# Designing a minibinder against a putative pre-16S rRNA nuclease

What should a binder do with a phenylalanine that sits on a surface loop? This target, a putative pre-16S rRNA nuclease from *Bartonella washoeensis*, offers one at the edge of the site studied here. Beside it run a short polar strand and a helix that begins near an arginine and continues into small, nonpolar residues.

Target sequence: MTVIDIDTVTAHLLPGQTIAGLDLGTKTIGIAVSDRGLFLSNPRSVLQRKKFMLDARTLIQIFDRENVGVIIIGLPLNMNGSSGPRAQATRTFVSNMEAYTEIPFVFWDERLSTIAAERSLLEMNISRAKRANRIDSAAAAFILQGALNRIQSLHHIEG

Starting binder, 64 residues: MSEEKKRKLKKKARKNFKNNIAFYKKEFADDDGDDGDDDEAEFKLIYMLLRRQFKEQLRKILQQ

The phenylalanine is the target's F39, and the arginine is its R134. The binder is two helices joined by an acidic loop. In the starting design, L9 and I61 pack on F39, while D31, D39 and E42 form salt bridges with R134.

Structures and outcomes alike are computed, a model's view of the interface and not a laboratory result. Each variant below is compared with the incumbent, meaning the best design so far.

## D31->R

If you tried D31->R in the binder, what outcome for binding would you anticipate? D31 lies in the loop between the helices, where it forms a salt bridge with the target's R134.

Essentially no change is predicted, and the incumbent stays. R31 rests against R134, so like charge now sits near like charge. The level result suggests that this salt bridge contributes little by itself, though the contacts don't show what compensates for its loss.

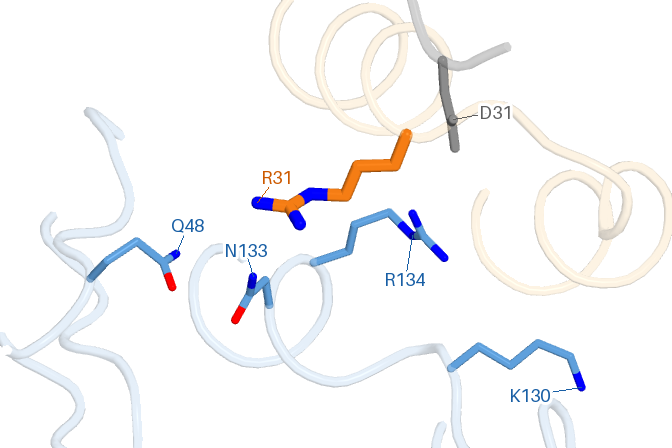
The D31->R change, with the old side chain in gray, the new one in orange and the target's K130, N133 and R134 among the residues in blue. Throughout, dashed lines are the polar contacts of just the one model drawn; the text goes by what most predictions agree on, which may be fewer bonds.

## N16->K

Were the binder to carry N16->K, how would it fare against the target relative to the incumbent? N16, on the first helix, packs on the target's L40 and hydrogen-bonds to its N42.

Likely worse, by prediction, so the incumbent stays. The model finds no reliable placement for this variant, which leaves no new contacts to read. A plausible reason is that lysine is longer, charged and without the amide that asparagine offers to N42.

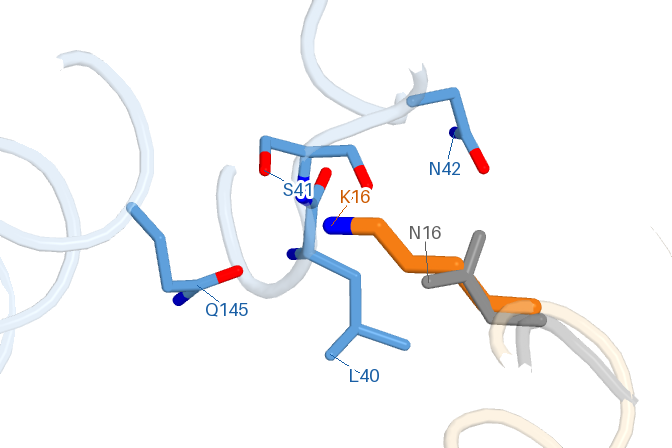
The N16->K change, laid onto the earlier design's pose, near the target's L40, S41 and N42.

## Q57->F

Claim: the Q57->F variant is a better binder than the incumbent. Agree or disagree? Q57, on the second helix, packs on the target's L40 and hydrogen-bonds to its N149.

Agree: it is predicted to bind better, and it becomes the incumbent. F57 gives up the bond to N149 and packs on both F39 and L40. An aromatic, nonpolar side chain probably suits these two nonpolar neighbors better than a polar one.

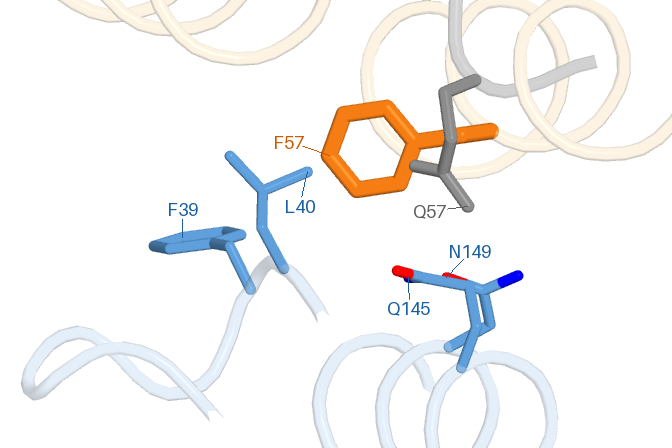
The Q57->F change beside the target's F39, L40, Q145 and N149.

## L9->V

Does the L9->V variant weaken or strengthen the predicted association of the binder with the target? L9, near the start of the first helix, packs on the target's F39.

It weakens it, according to the prediction, and the incumbent stays. No trustworthy pose emerges for the variant. Valine is still nonpolar but shorter, so it may fill the space beside F39 less well.

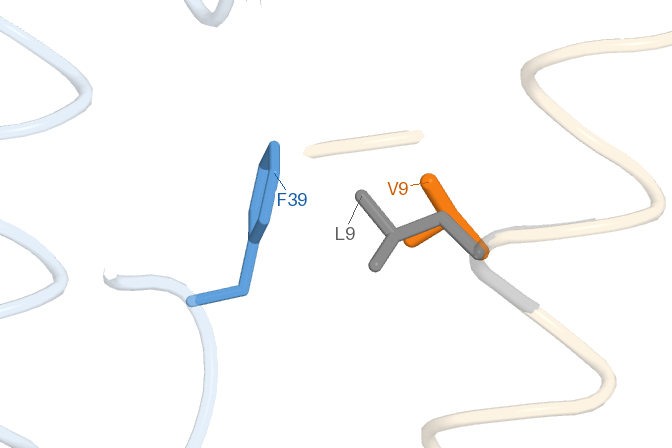
The L9->V change at the target's F39.

## L49->F

Relative to the incumbent, would L49->F be expected to raise or lower binding to the target? L49, midway along the second helix, packs on the target's E118 and F142.

Lower it, most likely, so the incumbent stays. Again the model gives no dependable arrangement to inspect. Phenylalanine keeps the nonpolar character but is bulkier, which suggests that size matters at this position.

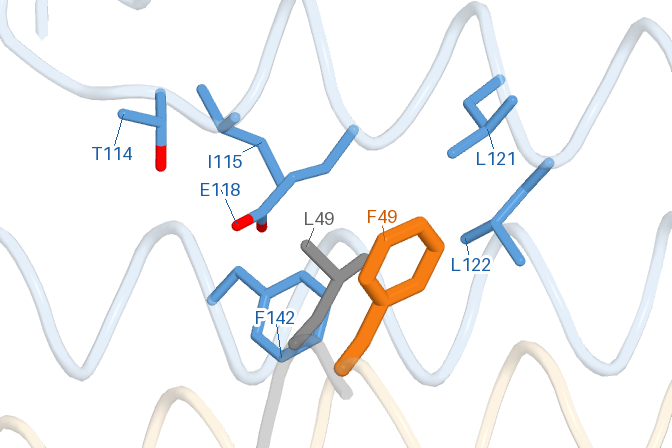
The L49->F change among target residues that include I115, E118, L122 and F142.

## N16->T

We would like to know, if possible, whether the N16->T variant should be considered a downgrade from the incumbent. In the incumbent, N16 packs on the target's L40 and hydrogen-bonds to N42 and to the backbone of S41.

Yes, a predicted downgrade, and the incumbent stays. The variant has no pose worth interpreting. Threonine is polar but smaller and has no amide, so polarity alone is probably not enough here.

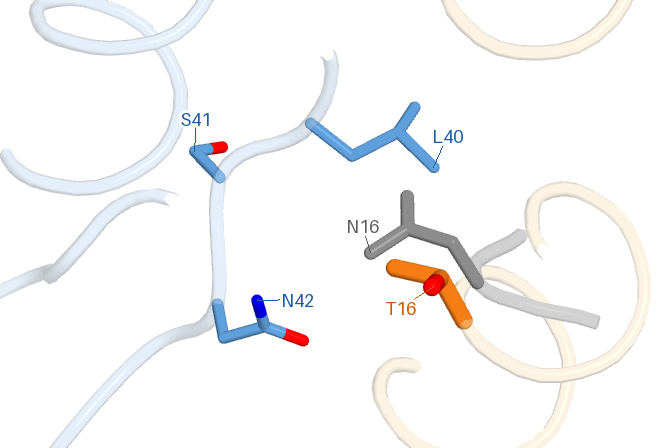
The N16->T change near the target's L40, S41 and N42.

## E56->M

If you tried E56->M in the binder, what outcome for binding would you anticipate? E56, on the second helix, has no steady contact with the target.

A large improvement is predicted, and this variant becomes the incumbent. M56 packs on the target's F142 and Q145. Elsewhere, the binder's Y24 gains contacts with R134 and S137, while D38 loses its salt bridge with R131. An uncharged side chain likely sits more easily beside F142 than a charged one does.

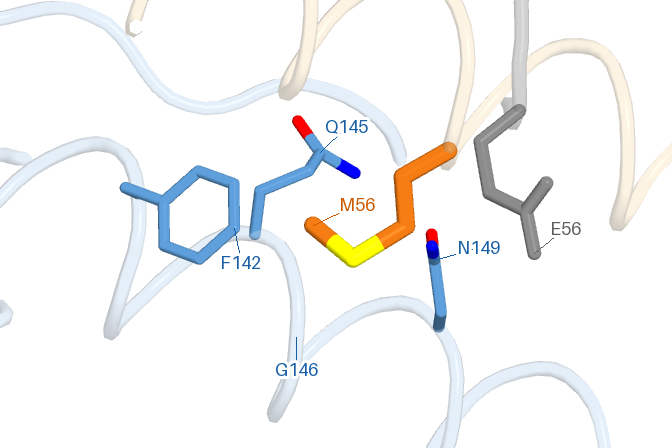
The E56->M change beside the target's F142, Q145, G146 and N149.

## L49->K

Were the binder to carry L49->K, how would it fare against the target relative to the incumbent? L49 now packs on the target's I115, I135 and A138.

Likely far worse, by prediction, so the incumbent stays. K49 lies against E118 and F142 instead, and the binder's Y24 loses its contacts with R134, S137 and the backbone of A138. The probable reason is that a charged side chain replaces a nonpolar one in a largely nonpolar patch.

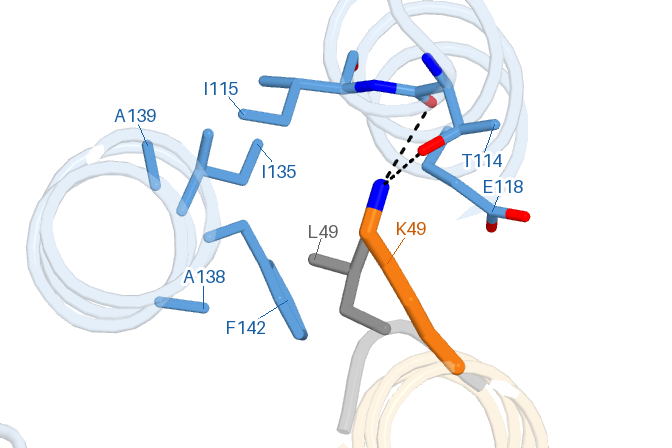
The L49->K change among the target's I115, E118, I135, A138 and F142.

## E42->S

Claim: the E42->S variant is a better binder than the incumbent. Agree or disagree? E42, on the second helix, forms a salt bridge with the target's R134, hydrogen-bonds to the backbone of R134 and I135, and packs on A132.

Disagree: it is predicted to bind worse, and the incumbent stays. S42 keeps only a hydrogen bond to R131, and Y24 again loses its contacts with R134, S137 and A138. Serine is short and uncharged, so it can't replace the salt bridge.

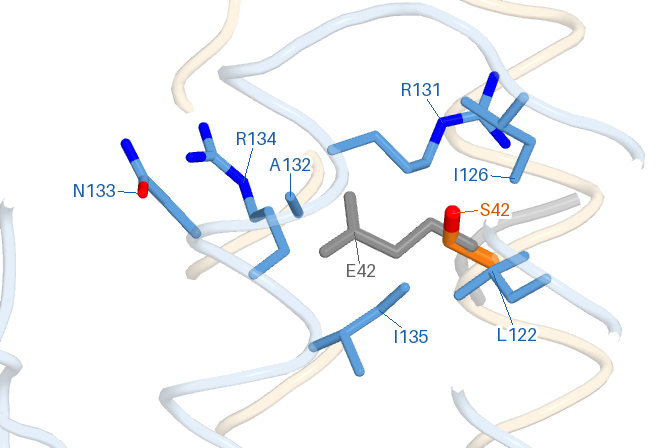
The E42->S change near the target's R131, A132, R134 and I135.

## D34->Y

Does the D34->Y variant weaken or strengthen the predicted association of the binder with the target? D34, in the loop, forms salt bridges with the target's K130 and R131.

It strengthens it, by prediction, and the variant becomes the incumbent. Yet Y34 only grazes K130, and both salt bridges are gone. The one contact gained is distant, between the binder's Q53 and the target's A141. The contacts don't explain this improvement.

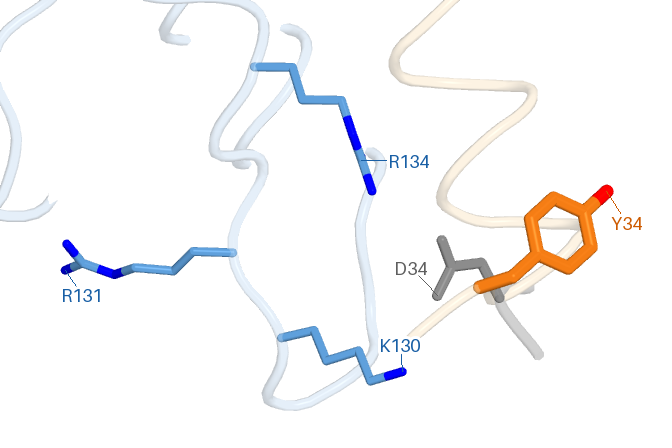
The D34->Y change near the target's K130, R131 and R134.

## A13->G + A41->E + M48->K + K60->F

Relative to the incumbent, would A13->G + A41->E + M48->K + K60->F be expected to raise or lower binding to the target? A13 lightly touches the target's L40, and A41 its L122. M48 has no steady contact. K60, near the end of the second helix, packs on N149 and S153 and hydrogen-bonds to S153.

Raise it, most likely, so all four changes are carried forward. F60 packs on N149, Q152 and S153. G13 touches L40 as lightly as before, while E41 and K48 make no steady contact. The added aromatic packing may help, but the changes come together and none can be credited alone.

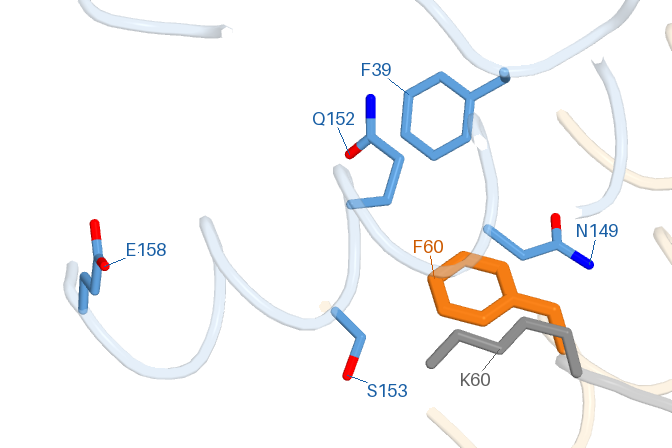
The K60->F change near the target's N149, Q152 and S153.

## F28->I + G33->S + D35->T + E42->I

We would like to know, if possible, whether the F28->I + G33->S + D35->T + E42->I variant should be considered a downgrade from the incumbent. F28 packs on the target's R134, D35 forms a salt bridge with K130, and G33 has no steady contact. E42 holds R134 by a salt bridge and bonds to the backbone of R134 and I135.

Yes, a predicted downgrade, and the incumbent stays. I28 and T35 lose their contacts, S33 packs on K130, and I42 packs on R131. The binder's E27 picks up a salt bridge with R134. Losing two acidic side chains near basic residues may contribute, but the four effects can't be separated.

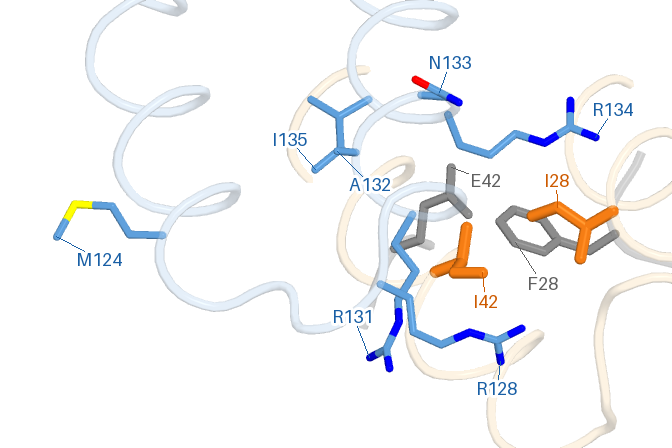
The F28->I and E42->I changes near the target's R131, R134 and I135.

## L9->K

If you tried L9->K in the binder, what outcome for binding would you anticipate? L9 still packs on the target's F39.

A large decline is predicted, and the incumbent stays. The model can't place this variant with any confidence. Lysine brings a positive charge to a spot where leucine meets a nonpolar ring, and that mismatch is the likely reason.

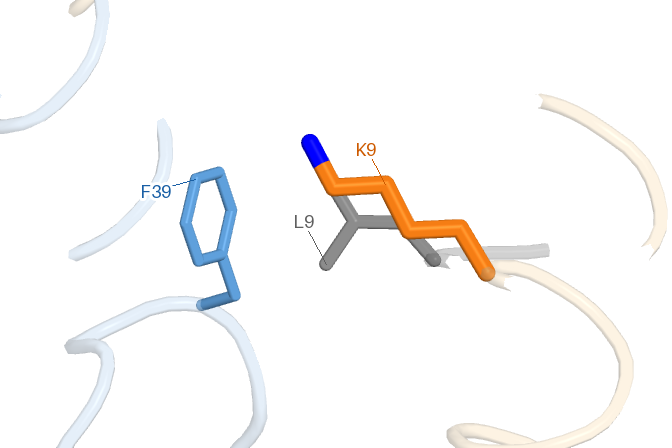
The L9->K change, laid onto the earlier design's pose, at the target's F39.

## E27->M

Were the binder to carry E27->M, how would it fare against the target relative to the incumbent? E27, on the first helix, hydrogen-bonds to the target's S45.

Likely on par, by prediction, so the incumbent stays. M27 drops that bond and packs on R134, while Y24 gains a hydrogen bond to S137. One contact seems to be traded for others of similar worth.

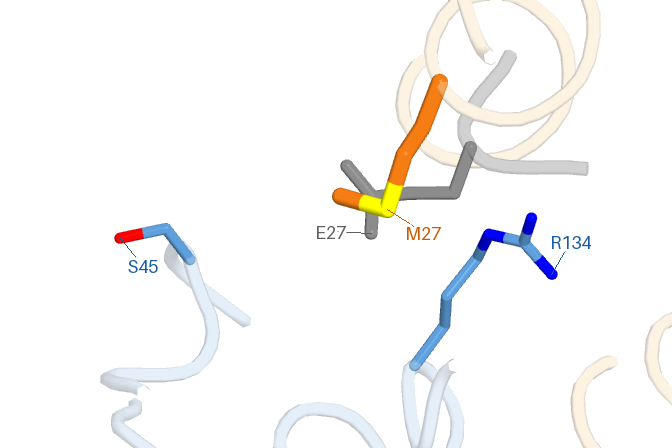
The E27->M change between the target's S45 and R134.

## E27->Y + D35->N + E41->K + E42->Q

Claim: the E27->Y + D35->N + E41->K + E42->Q variant is a better binder than the incumbent. Agree or disagree? E27 bonds to the target's S45, D35 forms a salt bridge with K130, and E41 has no steady contact. E42 pairs with R134 and also bonds to the backbone of R134 and I135.

Disagree: it is predicted to bind worse, and the incumbent stays. Y27 reaches R134 and K41 packs on N125, but N35 touches nothing steadily. Q42 keeps its backbone bonds without the salt bridge. The binder's N16 and N20 also lose hydrogen bonds to the strand. Removing negative charge opposite K130 and R134 is a possible cause, though no single change is isolated.

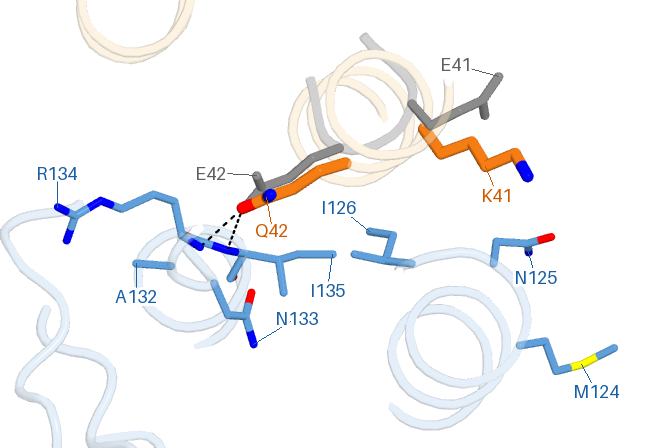
The E41->K and E42->Q changes near the target's N125, R134 and I135.

## K12->R + E41->Q + L49->E + L50->I

Does the K12->R + E41->Q + L49->E + L50->I variant weaken or strengthen the predicted association of the binder with the target? K12 brushes the target's L40, E41 makes no steady contact, L49 packs on I135, A138 and A139, and L50 lightly touches A138.

It weakens it greatly, by prediction, and the incumbent stays. The whole pose shifts. E49 and I50 both pack on F142, R12 pairs with D35, and Y24 loses its contacts with R134. A charged side chain in the nonpolar patch is a likely contributor, but the other three changes share the result.

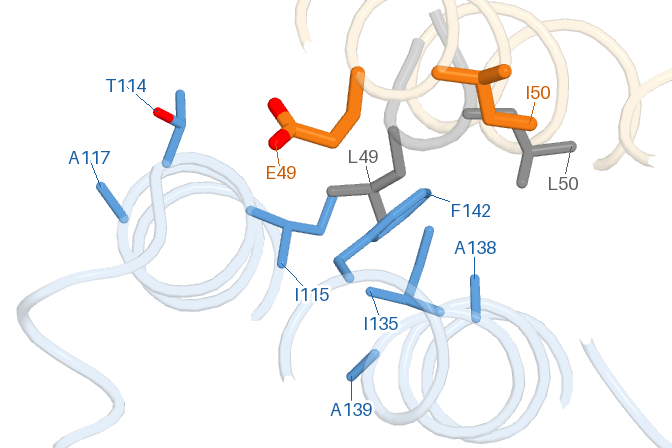
The L49->E and L50->I changes among the target's I135, A138, A139 and F142.

## M56->S

Relative to the incumbent, would M56->S be expected to raise or lower binding to the target? M56 packs on the target's F142 and Q145, and its backbone hydrogen-bonds to N149.

Neither; binding is predicted to stay about the same, and so does the incumbent. S56 loses the packing but adds a hydrogen bond to N149 alongside the backbone one. Methionine's packing therefore seems dispensable. Being uncharged, which both side chains share, may matter more here.

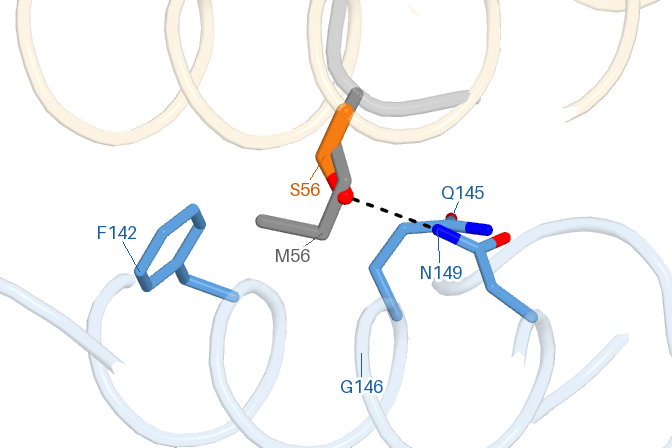
The M56->S change beside the target's F142, Q145 and N149.

## L9->A + Y24->A + D35->E + I61->V

We would like to know, if possible, whether the L9->A + Y24->A + D35->E + I61->V variant should be considered a downgrade from the incumbent. L9 and I61 pack on the target's F39, and D35 forms a salt bridge with K130. Y24 packs on P43, R134 and A138 and bonds to the backbone of R134 and A138.

Yes, a large downgrade by prediction, and the incumbent stays. No credible pose remains. Three of the changes shorten side chains that touch the target, so lost contact is the likely theme, with no way to divide the blame.

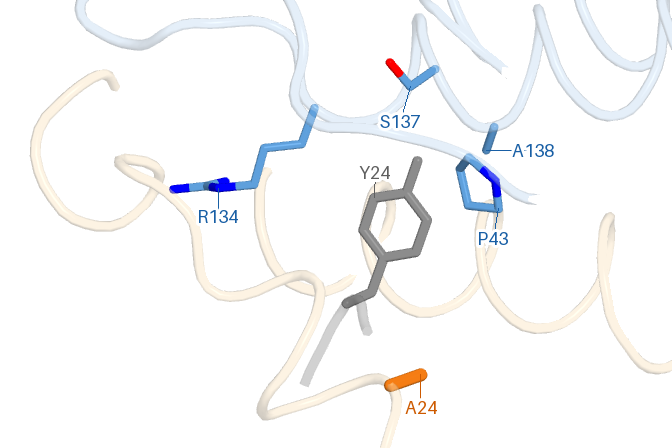
The Y24->A change, laid onto the earlier design's pose, near the target's P43, R134, S137 and A138.

## Which design comes out best?

The best is the variant that adds A13->G + A41->E + M48->K + K60->F to the earlier Q57->F, E56->M and D34->Y. It is predicted to bind far better than the starting design.

Final binder: MSEEKKRKLKKKGRKNFKNNIAFYKKEFADDDGYDGDDDEEEFKLIYKLLRRQFKMFLRFILQQ

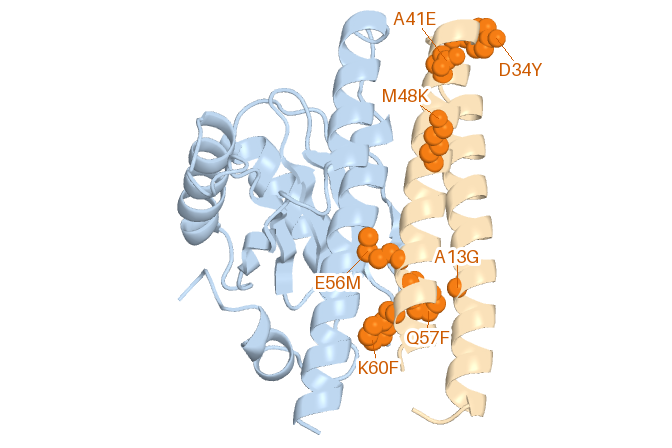
The whole final complex, with the target in pale blue, the binder in pale orange and the side chains that differ from the start as orange spheres.

## What does this target want from a binder?

Around the target's F39 and L40, the predictions favor nonpolar side chains of the right size. Leucine at position 9 outranks valine and lysine, and alanine there appears only in a group that fares far worse. Phenylalanine at 57 is favored over glutamine.

At the polar strand, the predictions favor asparagine at 16, where it meets S41 and N42. Neither lysine nor threonine replaces it.

Against I135, A138 and A139, they favor leucine at 49. Phenylalanine does worse and lysine far worse, and glutamate sits in a group that also does far worse. Charge is best avoided here, and so is extra bulk.

At R134, they favor glutamate at 42. Serine alone does worse, while isoleucine and glutamine appear only in losing groups. Not every acid near this arginine matters equally, since D31->R changes little. Aspartate at 35, facing K130, is worth keeping, but its replacements were never tested alone. The same caution applies to Y24, which reaches both R134 and A138.

Other positions are more forgiving or less clear. Position 56 favors an uncharged side chain, with methionine and serine about equal, and position 27 accepts glutamate or methionine. Tyrosine at 34 is favored for reasons the contacts don't reveal. Phenylalanine at 60 packs well on N149, Q152 and S153, but its own share of the gain remains unknown.